User: How does this minibinder sit on its target, a bacterial DNA-deoxyinosine glycosylase?

Target: MIETPDFNLSFEPLIFQNTEILILGSLPGRKSIELNQYYGHSRNRIWSILSYLKEKETPINYNDKKVFLNSLKIGLWDVAKSAIRKGSLDSNIKDERPNNIDLLTKTNPSIRIIGFNGKKSEQMFHKFFKLNPNIKYVSLPSSSPANMAINFENICKKWSQLFL

Starting binder: SEPEYEDMTPEEQDRFILRQLEPMSLSELIDVLEEILREDNTADEADRAALAAAEAAGEDDEEARQAMRARILERQRRRAQ

Predicted complex (target, then binder):
């Protein structure tokens, strides 16, 4: 009998022709995987944060979200390509394998800002990659519903660094 | 105009978190705790027990909801320290 491993796979990068800002998560959450959509959890604040900062209407369906990101020159990806989880709730993620972010930035030279959406993505990034001197790196408090210790006003102030 | 979380008293911090948790269904509370544990890359026996109990409970089980709120609050307190 073959035991089925819990493989977690990240999405392909969501990148547009002239993307300038790349926002990196660590690995997709459960709701995002179920919906096959970046930041699919209804309580994820990324959409309201970006809408507030750019004074635009918050997109609702996923196609509008992609048009919205394109208009802001924002692309999305995750640092981990895959990871293995054993057991139903074992939080010990092992064998993380990174996405080739260096190749993405090399082939998309308009990317000049990378924002880390949460400490986990930032810590993972530094595990696998060196800083590129042509890129500005920004630490962002997580937009995840798990990050409950920051109100909307303050998370928006931190995220505004993407546009300075 | 709202104070930063770090400038709140411990009691204000607890209320700030609990207000966000109060309207959540049991399913939403499970999802939030799982997101926290995934981000923190950790789970202890209390987390596992709370999730197992919540998975077995019905959505109307107020005791299960209260247990989940308590676990999430404890996790948020640990993040603040």
């Amino acid at each position: 009998m073959i035991e089925t491993p819990d493989f977690n796979l990240s999405f392909e990068p969501l990148i547009f022709q002239n993307t300038e800002i790349l926002i990196l998560g660590s690995l997709p959450g459960r709701k995002s995987i179920e919906l096959n959509q970046y930041y699919g959890h209804s309580r994820n604040r990324i959409w309201s944060i970006l809408s507030y900062l750019k004074e635009k209407e918050t997109p609702i369906n996923y196609n509008d979200k992609k048009v919205f990101l394109n208009s802001l020159k924002i692309g999305l990806w995750d640092v981990a390509k895959s990871a293995i989880r054993k057991g139903s709730l074992d939080s010990n993620i092992k064998d993380e394998r990174p996405n080739n972010i260096d190749l993405l930035t090399k082939t998309n030279p308009s990317i000049r800002i990378i924002g880390f959406n949460g400490k986990k993505s930032e810590q993972m990034f530094h595990k696998f990659f060196k800083l590129n001197p042509n890129i500005k790196y920004v630490s962002l408090p997580s937009s995840s519903p798990a990050n409950m210790a920051i109100n909307f006003e303050n998370i928006c102030k931190k995220w505004s660094q993407l546009f300075l | 105009s709202e104070p930063e979380y770090e400038d709140m008293t411990p009691e204000e911090q607890d209320r700030f978190i609990l207000r966000q948790l109060e309207p959540m269904s049991l399913s939403e509370l499970i999802d939030v705790l799982e997101e926290i544990l995934r981000e923190d890359n950790t789970a202890d026996e209390a987390d596992r027990a709370a999730l197992a109990a919540a998975e077995a409970a019905g959505e109307d089980d107020e005791e299960a909801r209260q247990a989940m709120r308590a676990r999430i609050l404890e996790r948020q307190r640990r993040r603040a320290q």

Expert: All structures and binding effects here are computed, not measured. Binder helices 1 and 4 gather around target A146, M148 and A149. Helix 2 forms salt bridges with target R30 and R43 and hydrogen bonds with target S142 and S144. The loop after it meets the target near S91.

User: Would Y5F, in the binder's opening loop, hurt how it sticks?

Expert: No, likely no real effect. Either ring rests against target A149, so the hydroxyl seems dispensable. The starting design remains the current lead.

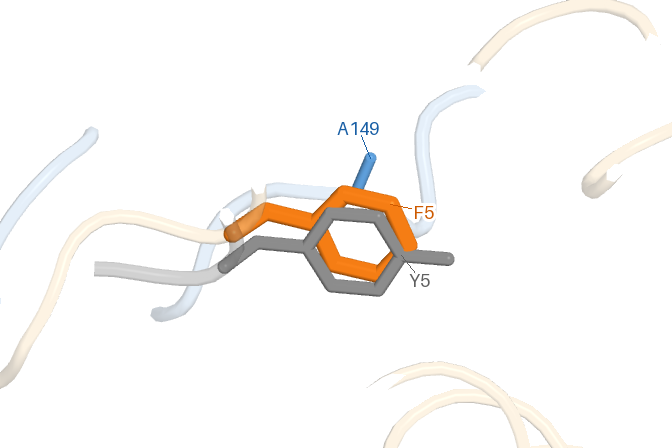
Y5F beside target A149, with the old side chain gray, the new one orange and target residues blue. Each close-up shows one of several predicted models, with close polar atoms joined by dashes; the text goes by what most predictions agree on, which may be fewer bonds.

User: Does E35H+N41D+Q76E reduce affinity?

Expert: Yes, predicted affinity falls sharply, and no reliable pose emerges. Binder E35 only grazed the target, but N41 and Q76 hydrogen-bonded to the target backbone at I93 and A146, respectively. Acids there may be unable to donate those bonds, though no mutation can be blamed individually.

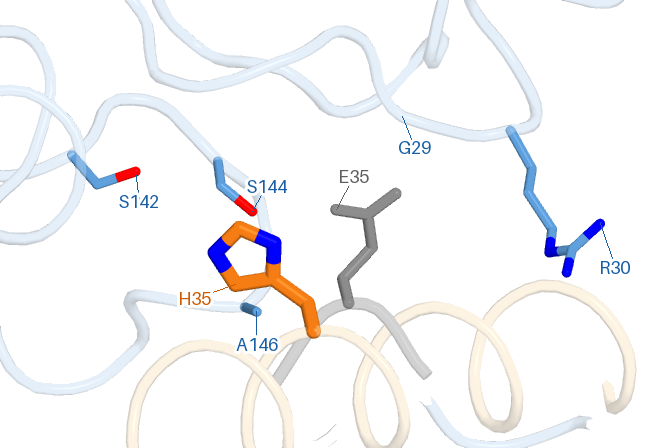
E35H with target G29, R30, S142, S144 and A146.

User: What's Y5F+E28P likely to do to binding?

Expert: Likely diminish it greatly, leaving no dependable pose. Y5F alone was harmless, which points to E28P. Proline removes the salt bridge to target R43 and probably distorts binder helix 2.

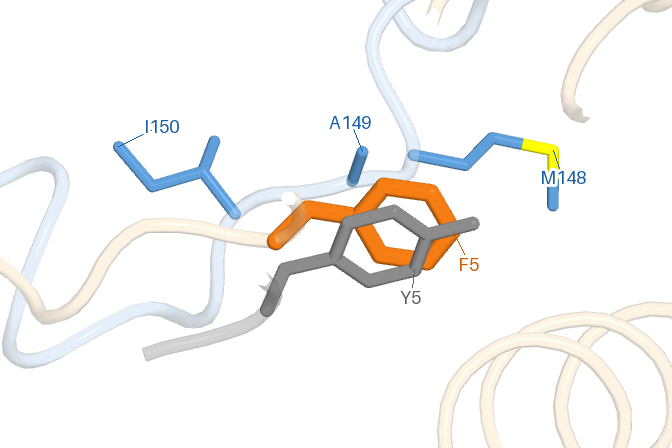
Y5F laid onto the earlier design's pose, near target M148, A149 and I150.

User: Is Y5Q+E28N a stronger or weaker binder than the current lead?

Expert: Neither, it's predicted to be about on par, so the lead stays. Binder Q5 leaves target A149 and N28 only brushes target R43, while binder E35 gains contact with target P145. Losing this salt bridge seems tolerable, suggesting that proline's problem was its shape.

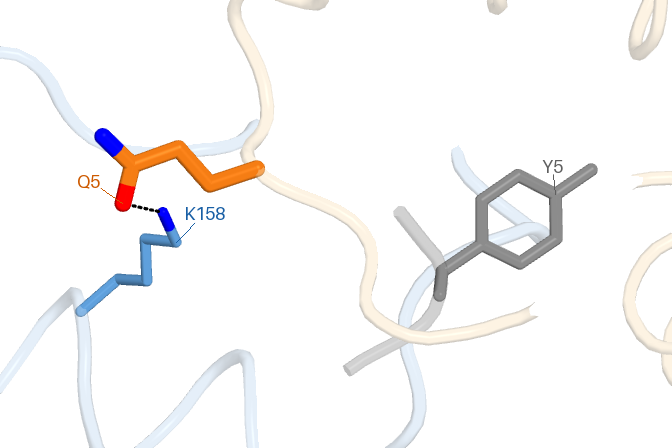
Y5Q near target K158, with the old binder laid onto the new pose.

User: Would R38H, in helix 2, hurt binding?

Expert: No, it should help, and it becomes the current lead. Arginine held a positive charge close to target R85. The mostly neutral histidine probably eases that repulsion, and it hydrogen-bonds to the backbone of target P28 and nestles against G29 and R30.

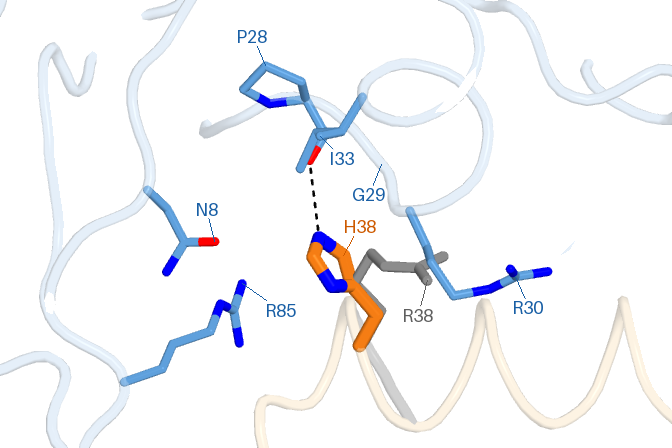
R38H near target P28, G29, R30 and R85, with the old binder laid onto the new pose.

User: Does adding Y5F+T42N reduce affinity?

Expert: No, predicted affinity increases, and both mutations are carried forward. The contacts don't explain why: binder position 5 still touches target A149, and loop position 42 has no consistent partner before or after.

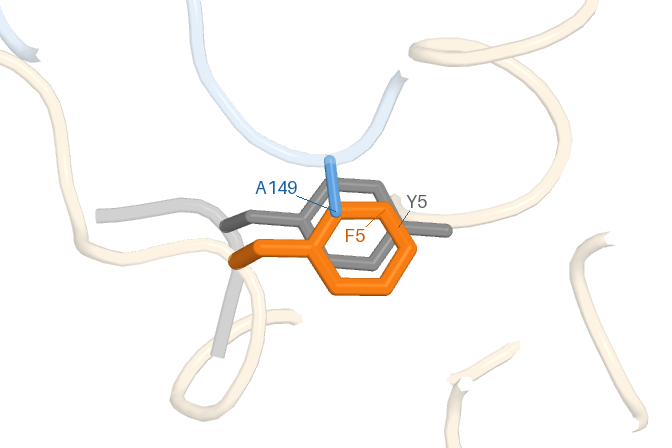
Y5F next to target A149.

User: What's E39R likely to do?

Expert: Likely weaken binding a great deal. In helix 2, E39 hydrogen-bonded to target S144 and, through its backbone, to target K120. Arginine trades both for a bond to the backbone of target A146. Its positive charge may also be unwelcome near K120.

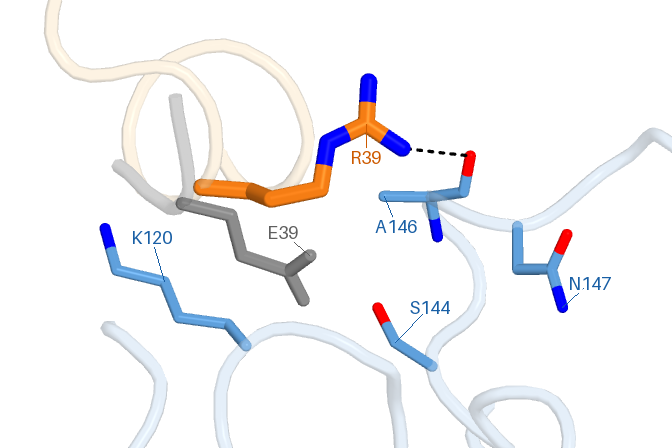
E39R with target K120, S144, A146 and N147.

User: Is D31S+N41G+A43V stronger or weaker than the current lead?

Expert: Stronger, by prediction, so it takes over as lead. In helix 2, S31 hydrogen-bonds to target H41, which aspartate merely rested against. In the following loop, V43 gains contact with target D90, while G41 skims target S91 and N92. Any of these could contribute.

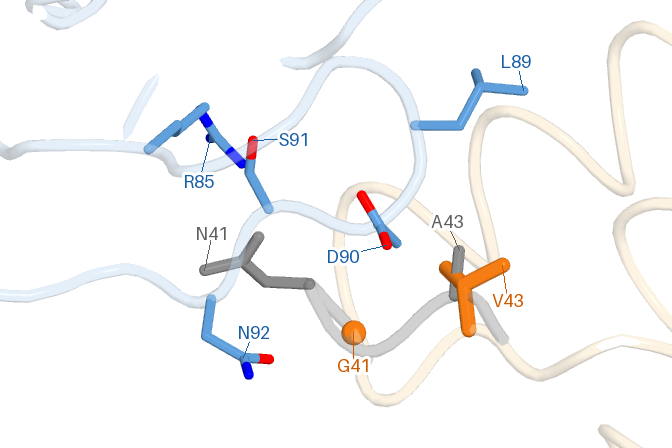
N41G and A43V near target R85 and L89 through N92.

User: Would E39S+R48K+L51M hurt binding?

Expert: Yes, it's predicted to hurt. Binder S39 keeps the backbone bond to target K120 but loses the one to S144, probably for lack of reach. The helix 3 mutations give up faint contacts with target D90 and L89, and may share the blame.

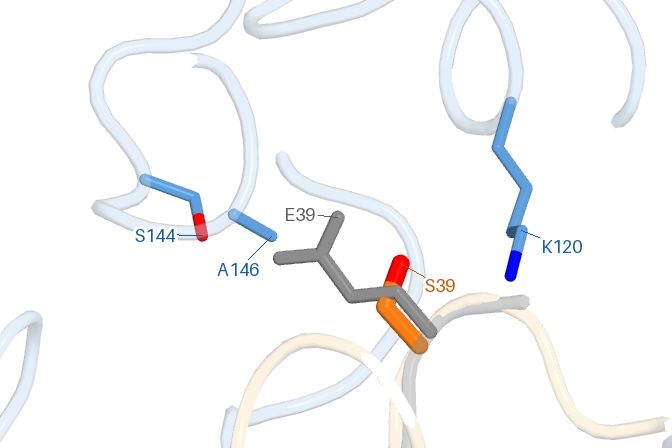
E39S with target K120, S144 and A146.

User: Does I36V reduce affinity?

Expert: No, predicted affinity seems steady, and the lead is unchanged. Valine is a carbon smaller but still lies against target A146 from helix 2, which apparently suffices.

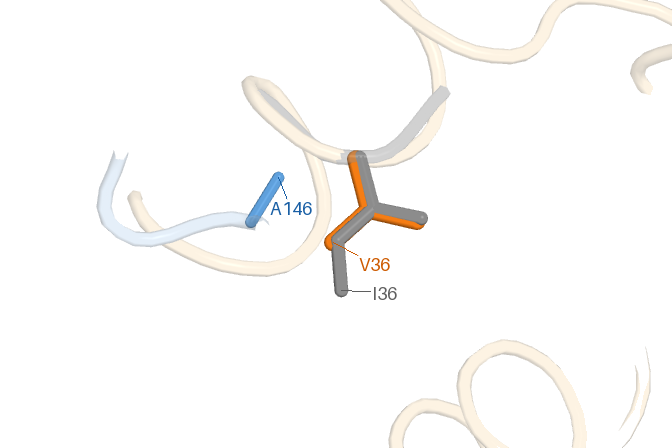
I36V beside target A146.

User: What's I17M likely to do to binding?

Expert: Likely diminish it. Both side chains touch target M148 from helix 1, and binder I72 even joins in, so the contacts give no clear reason. The stiffer, branched isoleucine may simply fit better.

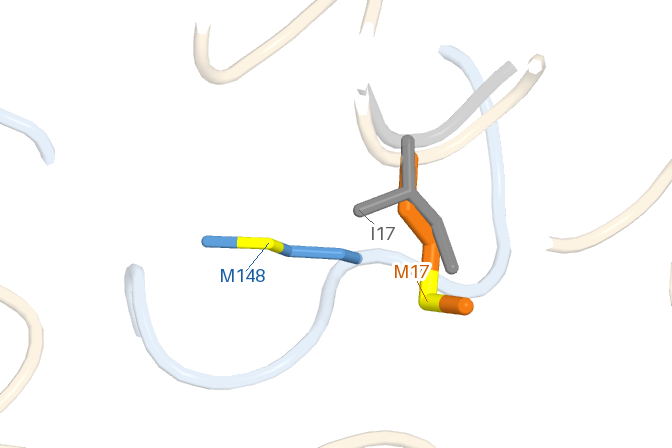
I17M beside target M148.

User: Is Q76Y stronger or weaker than the current lead?

Expert: Much weaker, according to the prediction. Tyrosine keeps glutamine's contacts with target A146 and M148 and adds a bond to the M148 backbone. But its helix 4 neighbor R79 stops packing against A146, so the bulky ring may crowd this spot.

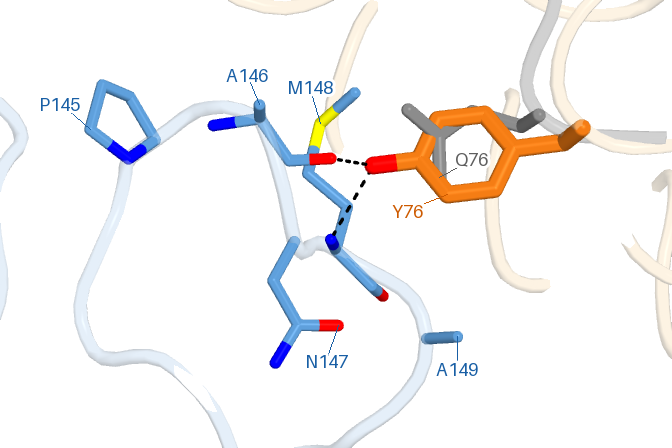
Q76Y with target P145 through A149.

User: Would E4A+R48Q hurt binding?

Expert: No, likely no real effect, and neither is kept. Binder A4 drops a glancing contact with target N154, and position 48 shifts from brushing target D90 to brushing L89. Both seem peripheral.

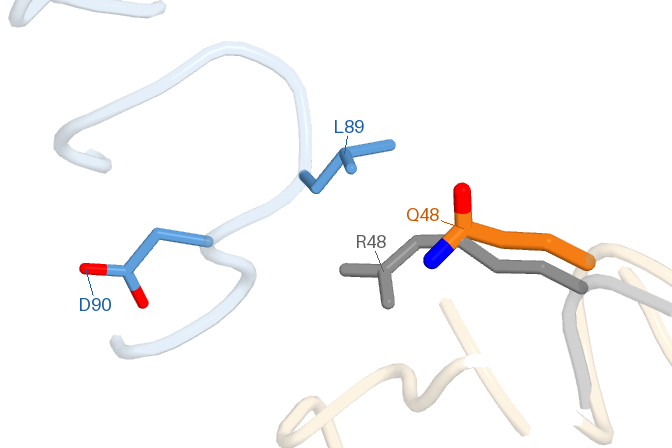
R48Q near target L89 and D90.

User: Does E34T+E39D+R79M reduce affinity?

Expert: Yes, predicted affinity drops steeply. Binder T34 loses the salt bridge to target R30, and M79 loses the bond to the backbone of target A146. Binder D39 stays acidic but misses target S144, perhaps being too short. These costs can't be separated.

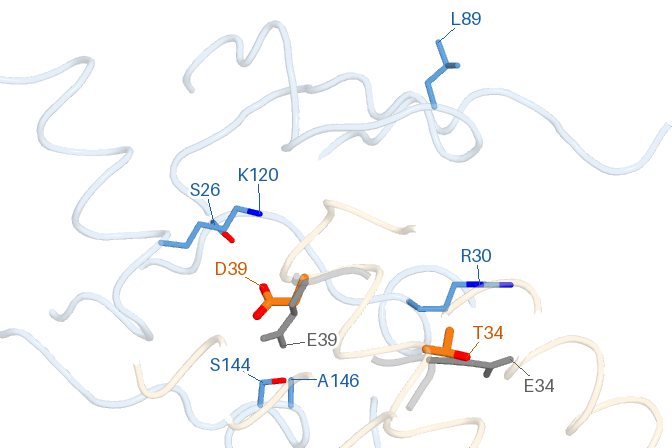
E39D and E34T near target R30, K120, S144 and A146.

User: What's E2H likely to do to binding?

Expert: Likely nothing, so the lead stays. The binder's hydrogen bond to target N151 gives way to light contacts with N151, E153 and N154. A bond so near the chain's end may be worth little.

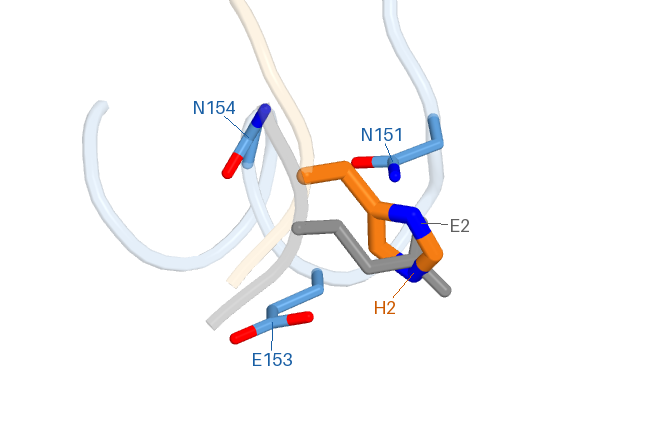
E2H with target N151, E153 and N154.

User: Is F5D+E35M stronger or weaker than the current lead?

Expert: It's predicted to be far weaker. Binder D5 swaps packing on target A149 for a salt bridge to K158. Binder M35 still touches target H41 and P145 but loses glutamate's bonds to the backbone of R30 and K31. Binder H38 also slips off target P28 and G29, and E28 loses target R43. Helix 2 may be unseated, though neither mutation is isolated.

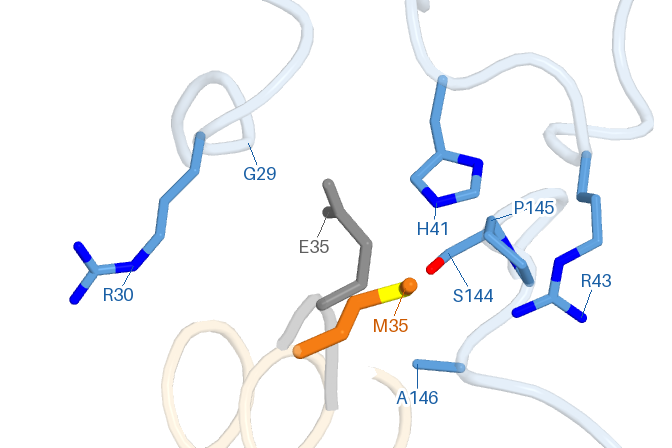
E35M near target R30, H41, R43, P145 and A146.

User: Which design comes out best, and what does this target want?

Expert: The best carries Y5F+D31S+R38H+N41G+T42N+A43V. It has a confidently modelled interface and is predicted to bind far better than the start.

Its sequence: SEPEFEDMTPEEQDRFILRQLEPMSLSELISVLEEILHEDGNVDEADRAALAAAEAAGEDDEEARQAMRARILERQRRRAQ

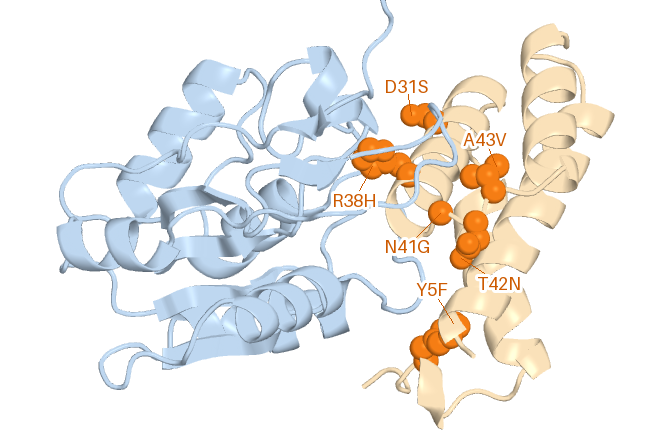
The whole final complex, with the target pale blue, the binder pale orange and changed side chains as orange spheres.

The predictions favor an interface carried by binder helix 2, with helices 1 and 4 closing around target A146 and M148. Glutamate suits binder position 39, since every replacement lost the bond to target S144 and belonged to a poorer design. Histidine suits 38 better than arginine, likely because target R85 is close. Binder E34 and E35 look worth keeping near target R30, as does R79 at target A146, though each changed only alongside other mutations.

Near target M148, the predictions favor nonpolar packing with isoleucine at binder 17, and a slim hydrogen-bond donor such as glutamine at 76. Either isoleucine or valine serves at 36. Binder S31, G41 and V43 are favored as a group, as is F5 with N42, while positions 2, 4 and 48 appear tolerant.

The predictions argue against proline at binder 28, arginine at 38 or 39, a shortened side chain at 39, methionine at 17 and a bulky ring at 76.